# A minibinder against a DinB-like protein, swap by swap

The surface that our binder covered, on a DinB-like domain-containing protein, had two kinds of terrain: helices bearing aromatic side chains and histidines, and loops rich in charged residues.

Here is the target: MWDGGPMARTDTPPAGDERSVLFQMLEYVQQTALSKVRGLDDEQARRAPVATSPLTTPASLLHHLRWNEHYWVEVVLLGRDDRAPWSDEHPDGELEEGLVLPVDEIVAGYGEQVQLSRALLAELDLDTESAEPLRDFHPNVRWVVQHLVEETARHNGHLDLLREMIDGSTGT

And here is the 71-residue starting minibinder: MIPMDSYQVDRLRRRLSNANPQFNRDLARAIDDYEYGYISGRELKRRIYQLAEENGNDVVYKVEPFLDRLD

Predicted structure:
């Protein structure tokens, strides 16, 4: 938790207003995801070290996170068209794209989505309700941001283990 | 295999939903039971086929690869 310097201590305060805490955590988990895939070449980024999970690669997970953010921010909150590459025949289409797209394109695409999400969310109050319902209610921006933190952090745990298995990197 | 996350499950719900309100409510309840851990993915798959048979929803056969993820 504590990172050792006067500037660094103020950069990660234990408390702040709700918006600043939520968006600081979101940015943290997004940058963590990027850091776990950056530096891998295409072959490394497409490795599936768990033999029974051929779609579980660093590239595929980061690409999945791109489309996860697209879904919650653009489709659910804002009511925009779903542009994700899934279909009835390919329900894991975004993971499958991770096996064929260049890793630098995947990293750039996730980074672009992160910047778009940031710009779109900056326009919204935390209490703003989504355009699309989640079953029988409309989640608000607060819920969506917390959900993105949860999903991204979960996959960061997967990325941590994958990166360690591929090149021995830990904790970065 | 990583289990389906909430956005994948919500896409499945939207794809299967139709004009029959009772079917949609029963589907949503089965998905809630799965997401909250009350039933397994295999049991959710079974319930979806059962609901489709009872209500004449042929879309379920188009999304069998989705449903196979639940095994």
């Amino acid at each position: 938790m504590w990172d050792g310097g006067p500037m660094a201590r103020t950069d990660t305060p234990p408390a702040g207003d709700e918006r600043s805490v939520l968006f600081q955590m979101l940015e943290y988990v997004q940058q963590t995801a990027l850091s776990k895939v950056r530096g891998l070449d295409d072959e490394q980024a497409r490795r599936a070290p768990v033999a029974t999970s051929p779609l579980t690669t660093p590239a595929s997970l980061l690409h999945h996170l791109r489309w996860n953010e697209h879904y919650w921010v653009e489709v659910v909150l804002l009511g925009r068209d779903d542009r994700a590459p899934w279909s009835d025949e390919h329900p894991d289409g975004e993971l499958e794209e991770g096996l064929v797209l260049p890793v630098d394109e995947i990293v750039a695409g996730y980074g672009e989505q992160v910047q778009l999400s940031r710009a779109l969310l900056a326009e919204l109050d935390l209490d703003t309700e989504s355009a699309e319902p989640l079953r029988d209610f409309h989640p608000n921006v607060r819920w969506v941001v917390q959900h993105l933190v949860e999903e991204t952090a979960r996959h960061n745990g997967h990325l941590d283990l994958l990166r360690e298995m591929i090149d021995g990197s830990t904790g970065t | 295999m990583i289990p389906m996350d909430s956005y994948q499950v919500d896409r499945l719900r939207r794809r299967l939903s139709n004009a029959n309100p009772q079917f949609n409510r029963d589907l949503a309840r089965a998905i809630d039971d799965y997401e909250y851990g009350y039933i397994s993915g295999r049991e959710l798959k079974r319930r979806i086929y059962q609901l489709a048979e009872e209500n004449g929803n042929d879309v379920v056969y188009k999304v069998e690869p989705f449903l196979d993820r639940l095994d």

The binder's first helix lay across the target's helices, setting its Y7 among target H64, W67, N68, Y71 and W72. Its second helix met target R135, and its fourth met the acidic loop around target P91. Every structure you will meet, and every gain, loss or lack of effect, was a computational estimate rather than a measurement. Each mutant was made from the best design so far.

## 1. I2->S and R15->K

Together, I2->S and R15->K were predicted to impair binding. In the binder's N-terminal loop, I2 had rested against target T56 and H158, while R15 in the first helix had formed a salt bridge with target D88. The mutant could not be placed reliably, and neither swap could be blamed alone.

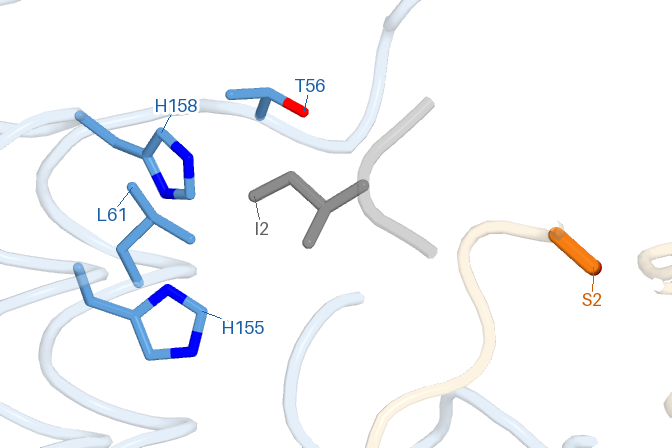
I2->S overlaid on the earlier pose near target T56 and H158, with the old side chain gray, the new one orange and target residues blue. Dashes in these pictures mark polar contacts in a single prediction; a bond that most other predictions lack is treated as absent in the text.

## 2. R14->W and P65->K

With R14->W and P65->K, computed binding went down. R14 had linked the first helix to target E132 by a salt bridge, and to Y71 and the P133 backbone by hydrogen bonds. P65, in the fourth helix, had leaned on target P91. No trustworthy pose emerged to show which change mattered, and the starting design stayed.

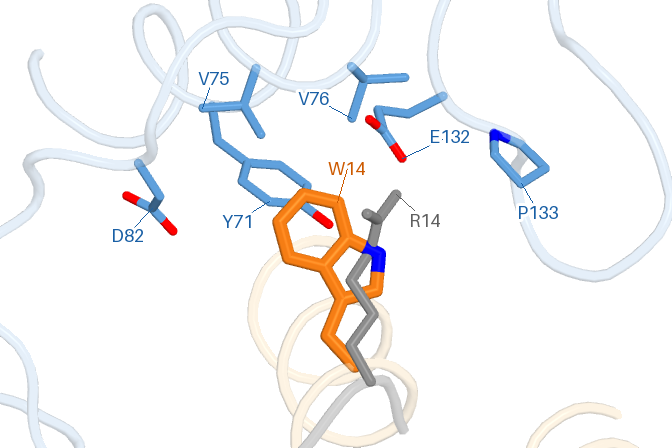
R14->W overlaid on the earlier pose, near target Y71, E132 and P133.

## 3. I31->Y

The swap I31->Y was expected to enhance affinity greatly. From the second helix, isoleucine had only grazed target R135, whereas tyrosine lay against it, plausibly because an aromatic ring suits arginine's flat, charged tip. Binder E35 lost its salt bridge to R135, but D5 and R11 gained bridges to target R154 and E94, respectively. This became the best design so far.

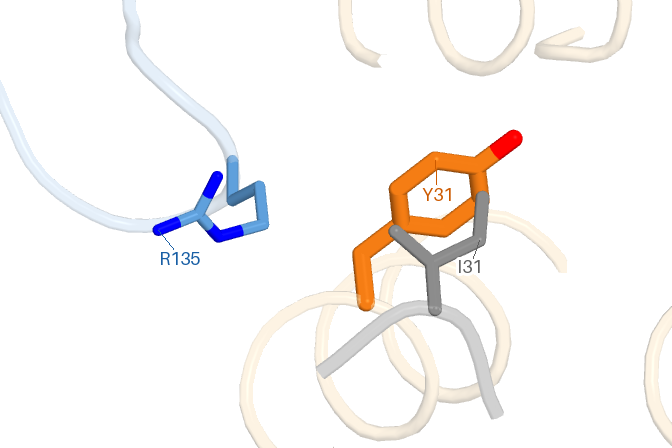
I31->Y beside target R135.

## 4. S6->H

The S6->H mutant ranked worse. In the first helix, serine had hydrogen-bonded to target H147 and E151. Histidine instead pressed against H147, with a backbone hydrogen bond to E151, suggesting that a small hydroxyl fitted this polar spot better than a ring.

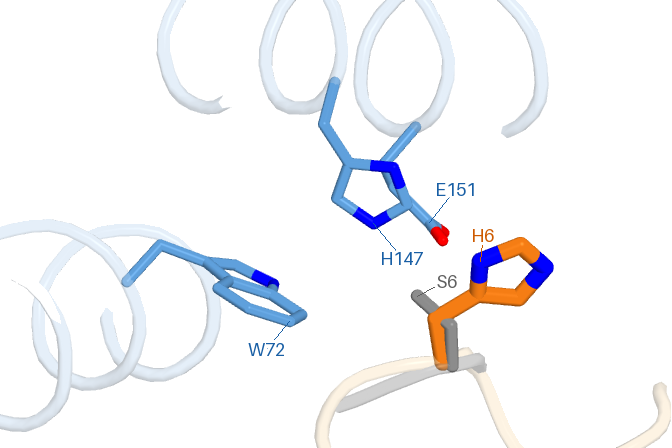
S6->H among target W72, H147 and E151.

## 5. I2->L

I2->L was predicted to improve binding, and it was carried forward. Both side chains reached from the N-terminal loop to target T56 and H158, so the contacts did not explain the gain. Leucine's different branching may simply have fitted more comfortably.

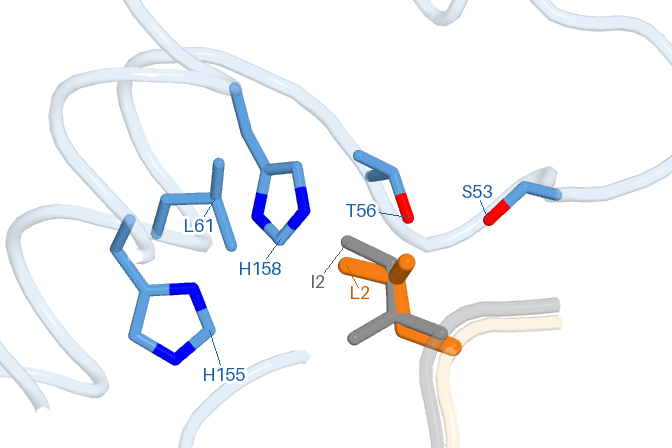
I2->L near target T56, L61 and H158.

## 6. R69->V

After R69->V, the design was far less likely to bind, by the model. Arginine had stretched from the fourth helix to lie against target D92 and pair with its charge. Short, neutral valine could supply no such salt bridge, which may be why no dependable pose was found.

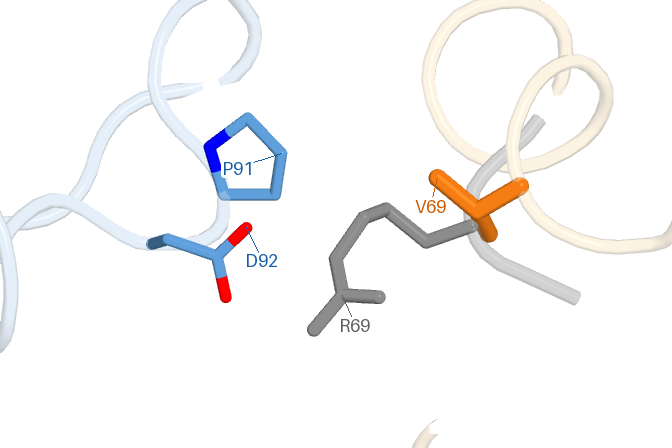
R69->V overlaid on the earlier pose, beside target P91 and D92.

## 7. R13->Y and F66->E

Combining R13->Y with F66->E was expected to reduce affinity. In the first helix, tyrosine touched target R135 as arginine had. In the fourth, glutamate kept phenylalanine's contact with target P91 but lost W86. Bringing a negative charge to an acidic loop was a plausible cost, although the paired swaps left that unproven.

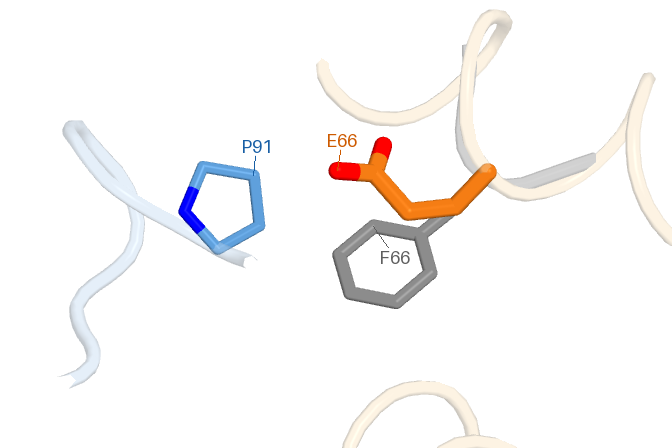
F66->E beside target P91, with the old binder overlaid on the new pose.

## 8. K62->S

Computed binding fell with K62->S. Old and new residues alike only brushed target D88 from the fourth helix, and elsewhere binder D5 lost contact with target H155. The local contacts explained little, though lysine's charge may have helped at a distance.

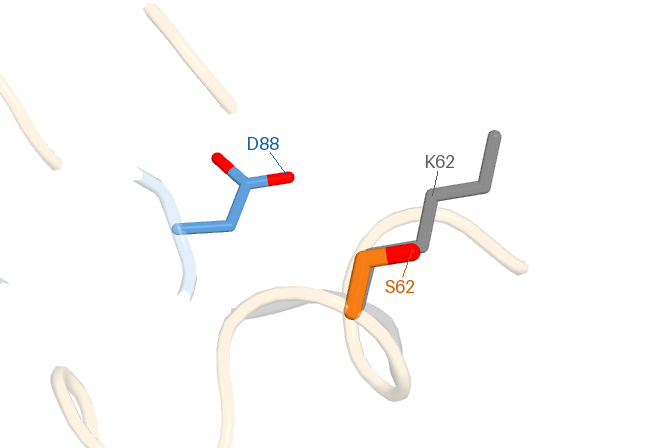
K62->S near target D88.

## 9. P65->E

P65->E ranked far worse. Proline had nestled against target E89 and P91, and the mutant had no convincing placement. Repulsion from the acidic loop was one possible reason, and the loss of proline's compact, rigid ring was another.

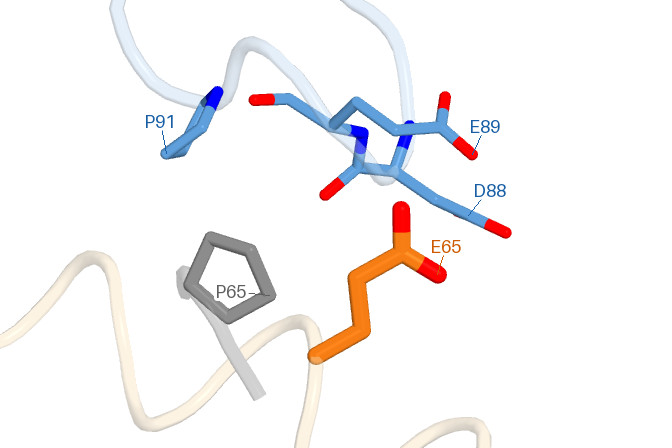
P65->E overlaid on the earlier pose, near target D88, E89 and P91.

## 10. D10->A

D10->A was predicted to impair binding severely. From the first helix, aspartate had hydrogen-bonded to target Y71 and touched both Y71 and L134. Alanine kept only the packing against Y71. Binder R13 also now sat close to target R135, so the acid may have been easing the meeting of two positive charges.

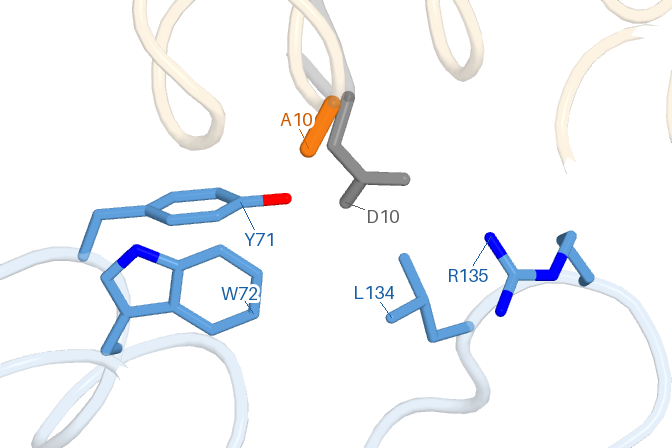
D10->A among target Y71, L134 and R135.

## 11. M1->I

At the binder's N-terminus, M1->I made binding less likely, by the model. The backbone hydrogen bond with target T52 survived and another formed to S53, but methionine's contact with target L55 disappeared. The longer, flexible side chain probably reached that leucine more easily.

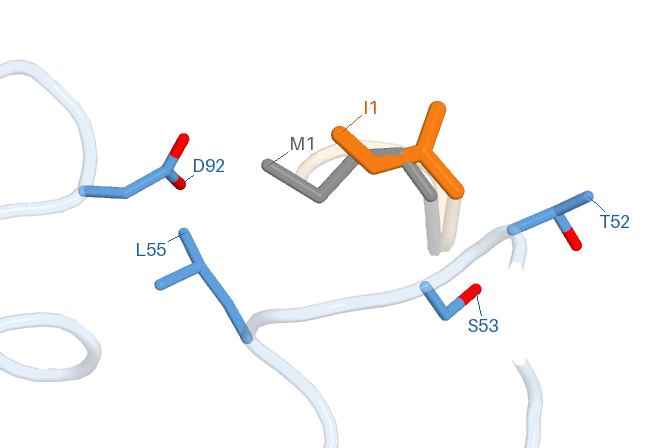
M1->I beside target T52, S53 and L55.

## 12. Y31->L

Y31->L was expected to reduce affinity. Tyrosine had rested on target R135, while leucine scarcely reached it, much like the starting isoleucine. Binder R14 regained hydrogen bonds to target Y71 and P133, but these apparently did not make up for the missing ring.

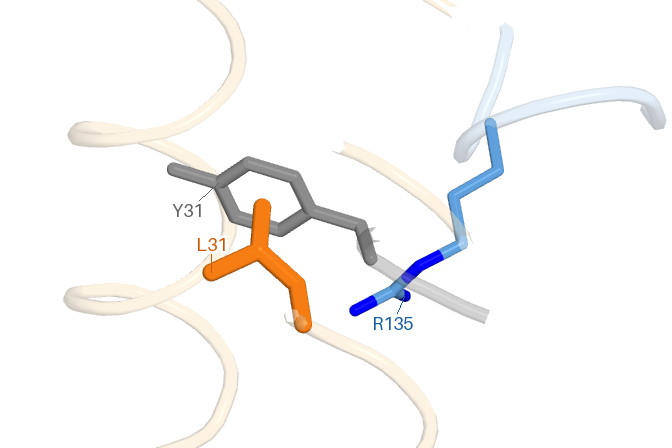
Y31->L next to target R135.

## 13. R13->M and E35->L

The mutant carrying R13->M and E35->L ranked worse. The original residues, in the first and second helices, had both touched target R135, and neither replacement held a lasting contact with the target. Leaving R135 less enclosed was a likely cost, though each swap's share was unknown.

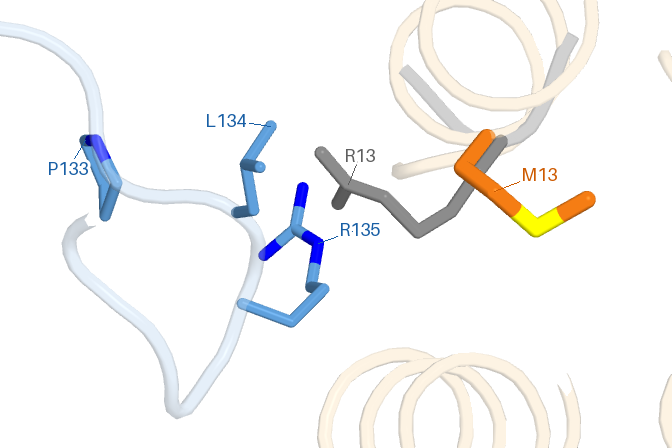
R13->M near target P133, L134 and R135.

## 14. R15->N

With R15->N, computed binding went down sharply. Arginine had formed a salt bridge with target D88, and the shorter, uncharged asparagine gave no reliable pose. Lysine had also appeared here in a lower-ranked pair, so arginine's reach and shape may have mattered along with its charge.

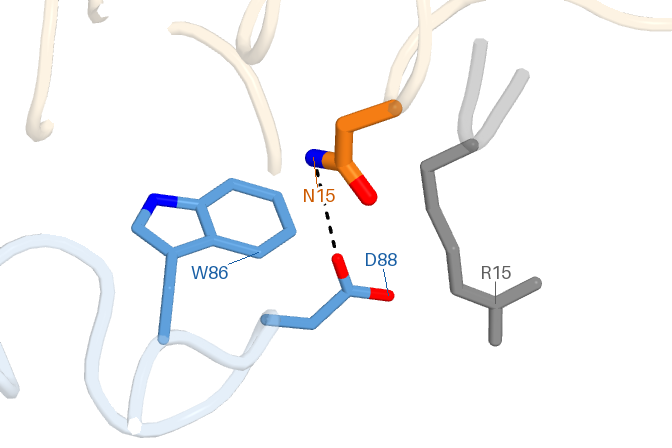
R15->N beside target W86 and D88.

## 15. D10->H

D10->H left the design much less likely to bind, by the model. Histidine preserved both the hydrogen bond to target Y71 and the packing against Y71 and L134. Yet, as with alanine, binder R13 sat close to target R135, and binder D5 lost its bridge to target R154. The two mutants pointed to the negative charge as what counted here.

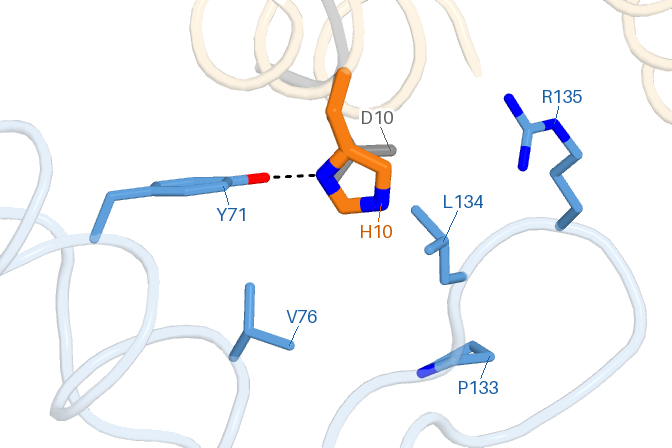
D10->H among target Y71, L134 and R135.

## 16. P65->V

A large loss of affinity was expected for P65->V. Proline had fitted against target E89 and P91, whereas the valine mutant could not be positioned with confidence. Since a neutral residue fared poorly just as glutamate had, proline's shape or backbone constraint seemed a better explanation than charge alone.

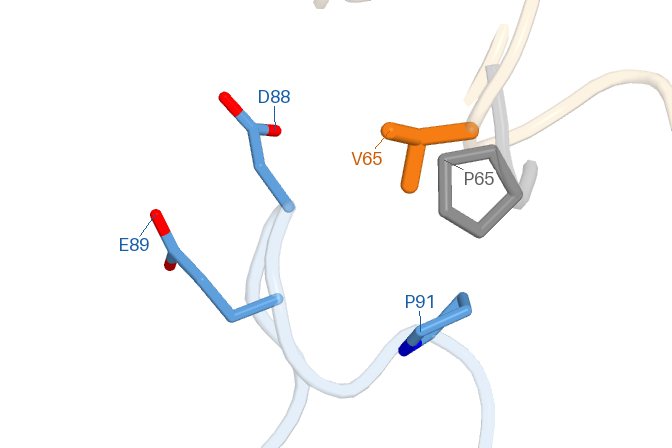
P65->V overlaid on the earlier pose, near target D88, E89 and P91.

## 17. R13->Y and Y31->I

R13->Y together with Y31->I was predicted to improve binding, and both were kept. Each position contacted target R135 before and after. Binder D10 gained a salt bridge to R135, while Q8 and R14 gained hydrogen bonds to the target's P91 backbone and Y71, respectively. Perhaps Y13 took over the aromatic role while removing a positive charge beside R135, but neither swap was tested alone in this background.

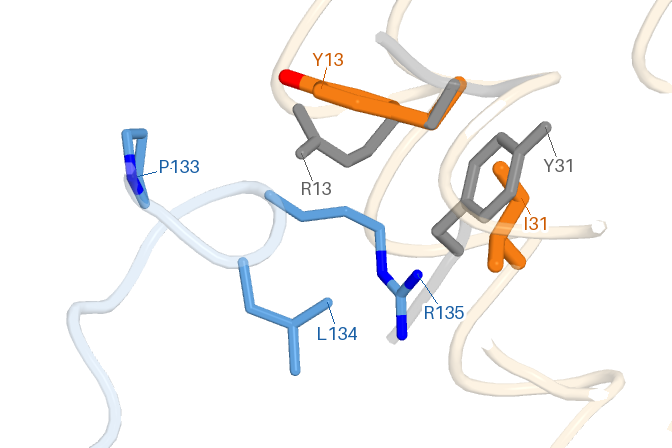
R13->Y and Y31->I around target P133, L134 and R135.

## 18. A28->W

A28->W ranked far worse. Alanine in the second helix already touched target R135, and so did tryptophan, but binder D10 lost its bridge to R135 and Q8 its hydrogen bond to target P91. The bulky ring probably disturbed an already snug arrangement.

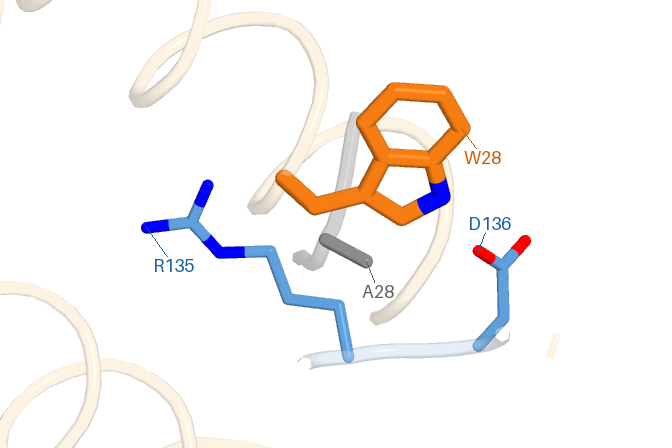
A28->W beside target R135 and D136.

## What the target asked of a binder

The best design overall was mutant 17: MLPMDSYQVDRLYRRLSNANPQFNRDLARAIDDYEYGYISGRELKRRIYQLAEENGNDVVYKVEPFLDRLD

It ranked far better than the start and had a confidently predicted interface. With position 31 back to isoleucine, it differed only by I2->L and R13->Y.

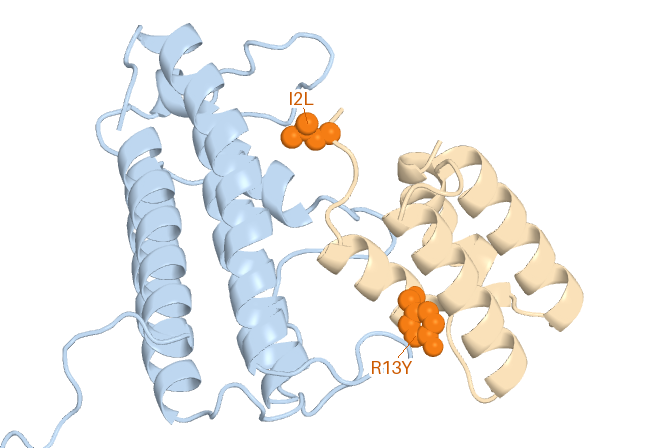
The final complex, with the target pale blue, the binder pale orange and the side chains from I2->L and R13->Y as orange spheres.

Around target R135, the predictions favored an aromatic partner at binder position 13 or 31, best of all Y13 with I31, along with an acid at 10 and a small residue at 28. Along the acidic loop, they favored arginines at binder positions 15 and 69 for target D88 and D92, proline at 65 and lysine at 62. Near the N-terminus, they preferred methionine at 1, leucine at 2 and serine at 6.

Binder Y7 and R11 sat at the heart of the modelled interface but were never varied, and R14 and F66 were changed only in pairs, so the case for them rested mainly on their contacts. The predictions argued most strongly against removing the charge at 10, 15 or 69, replacing the proline at 65, or adding bulk at 28.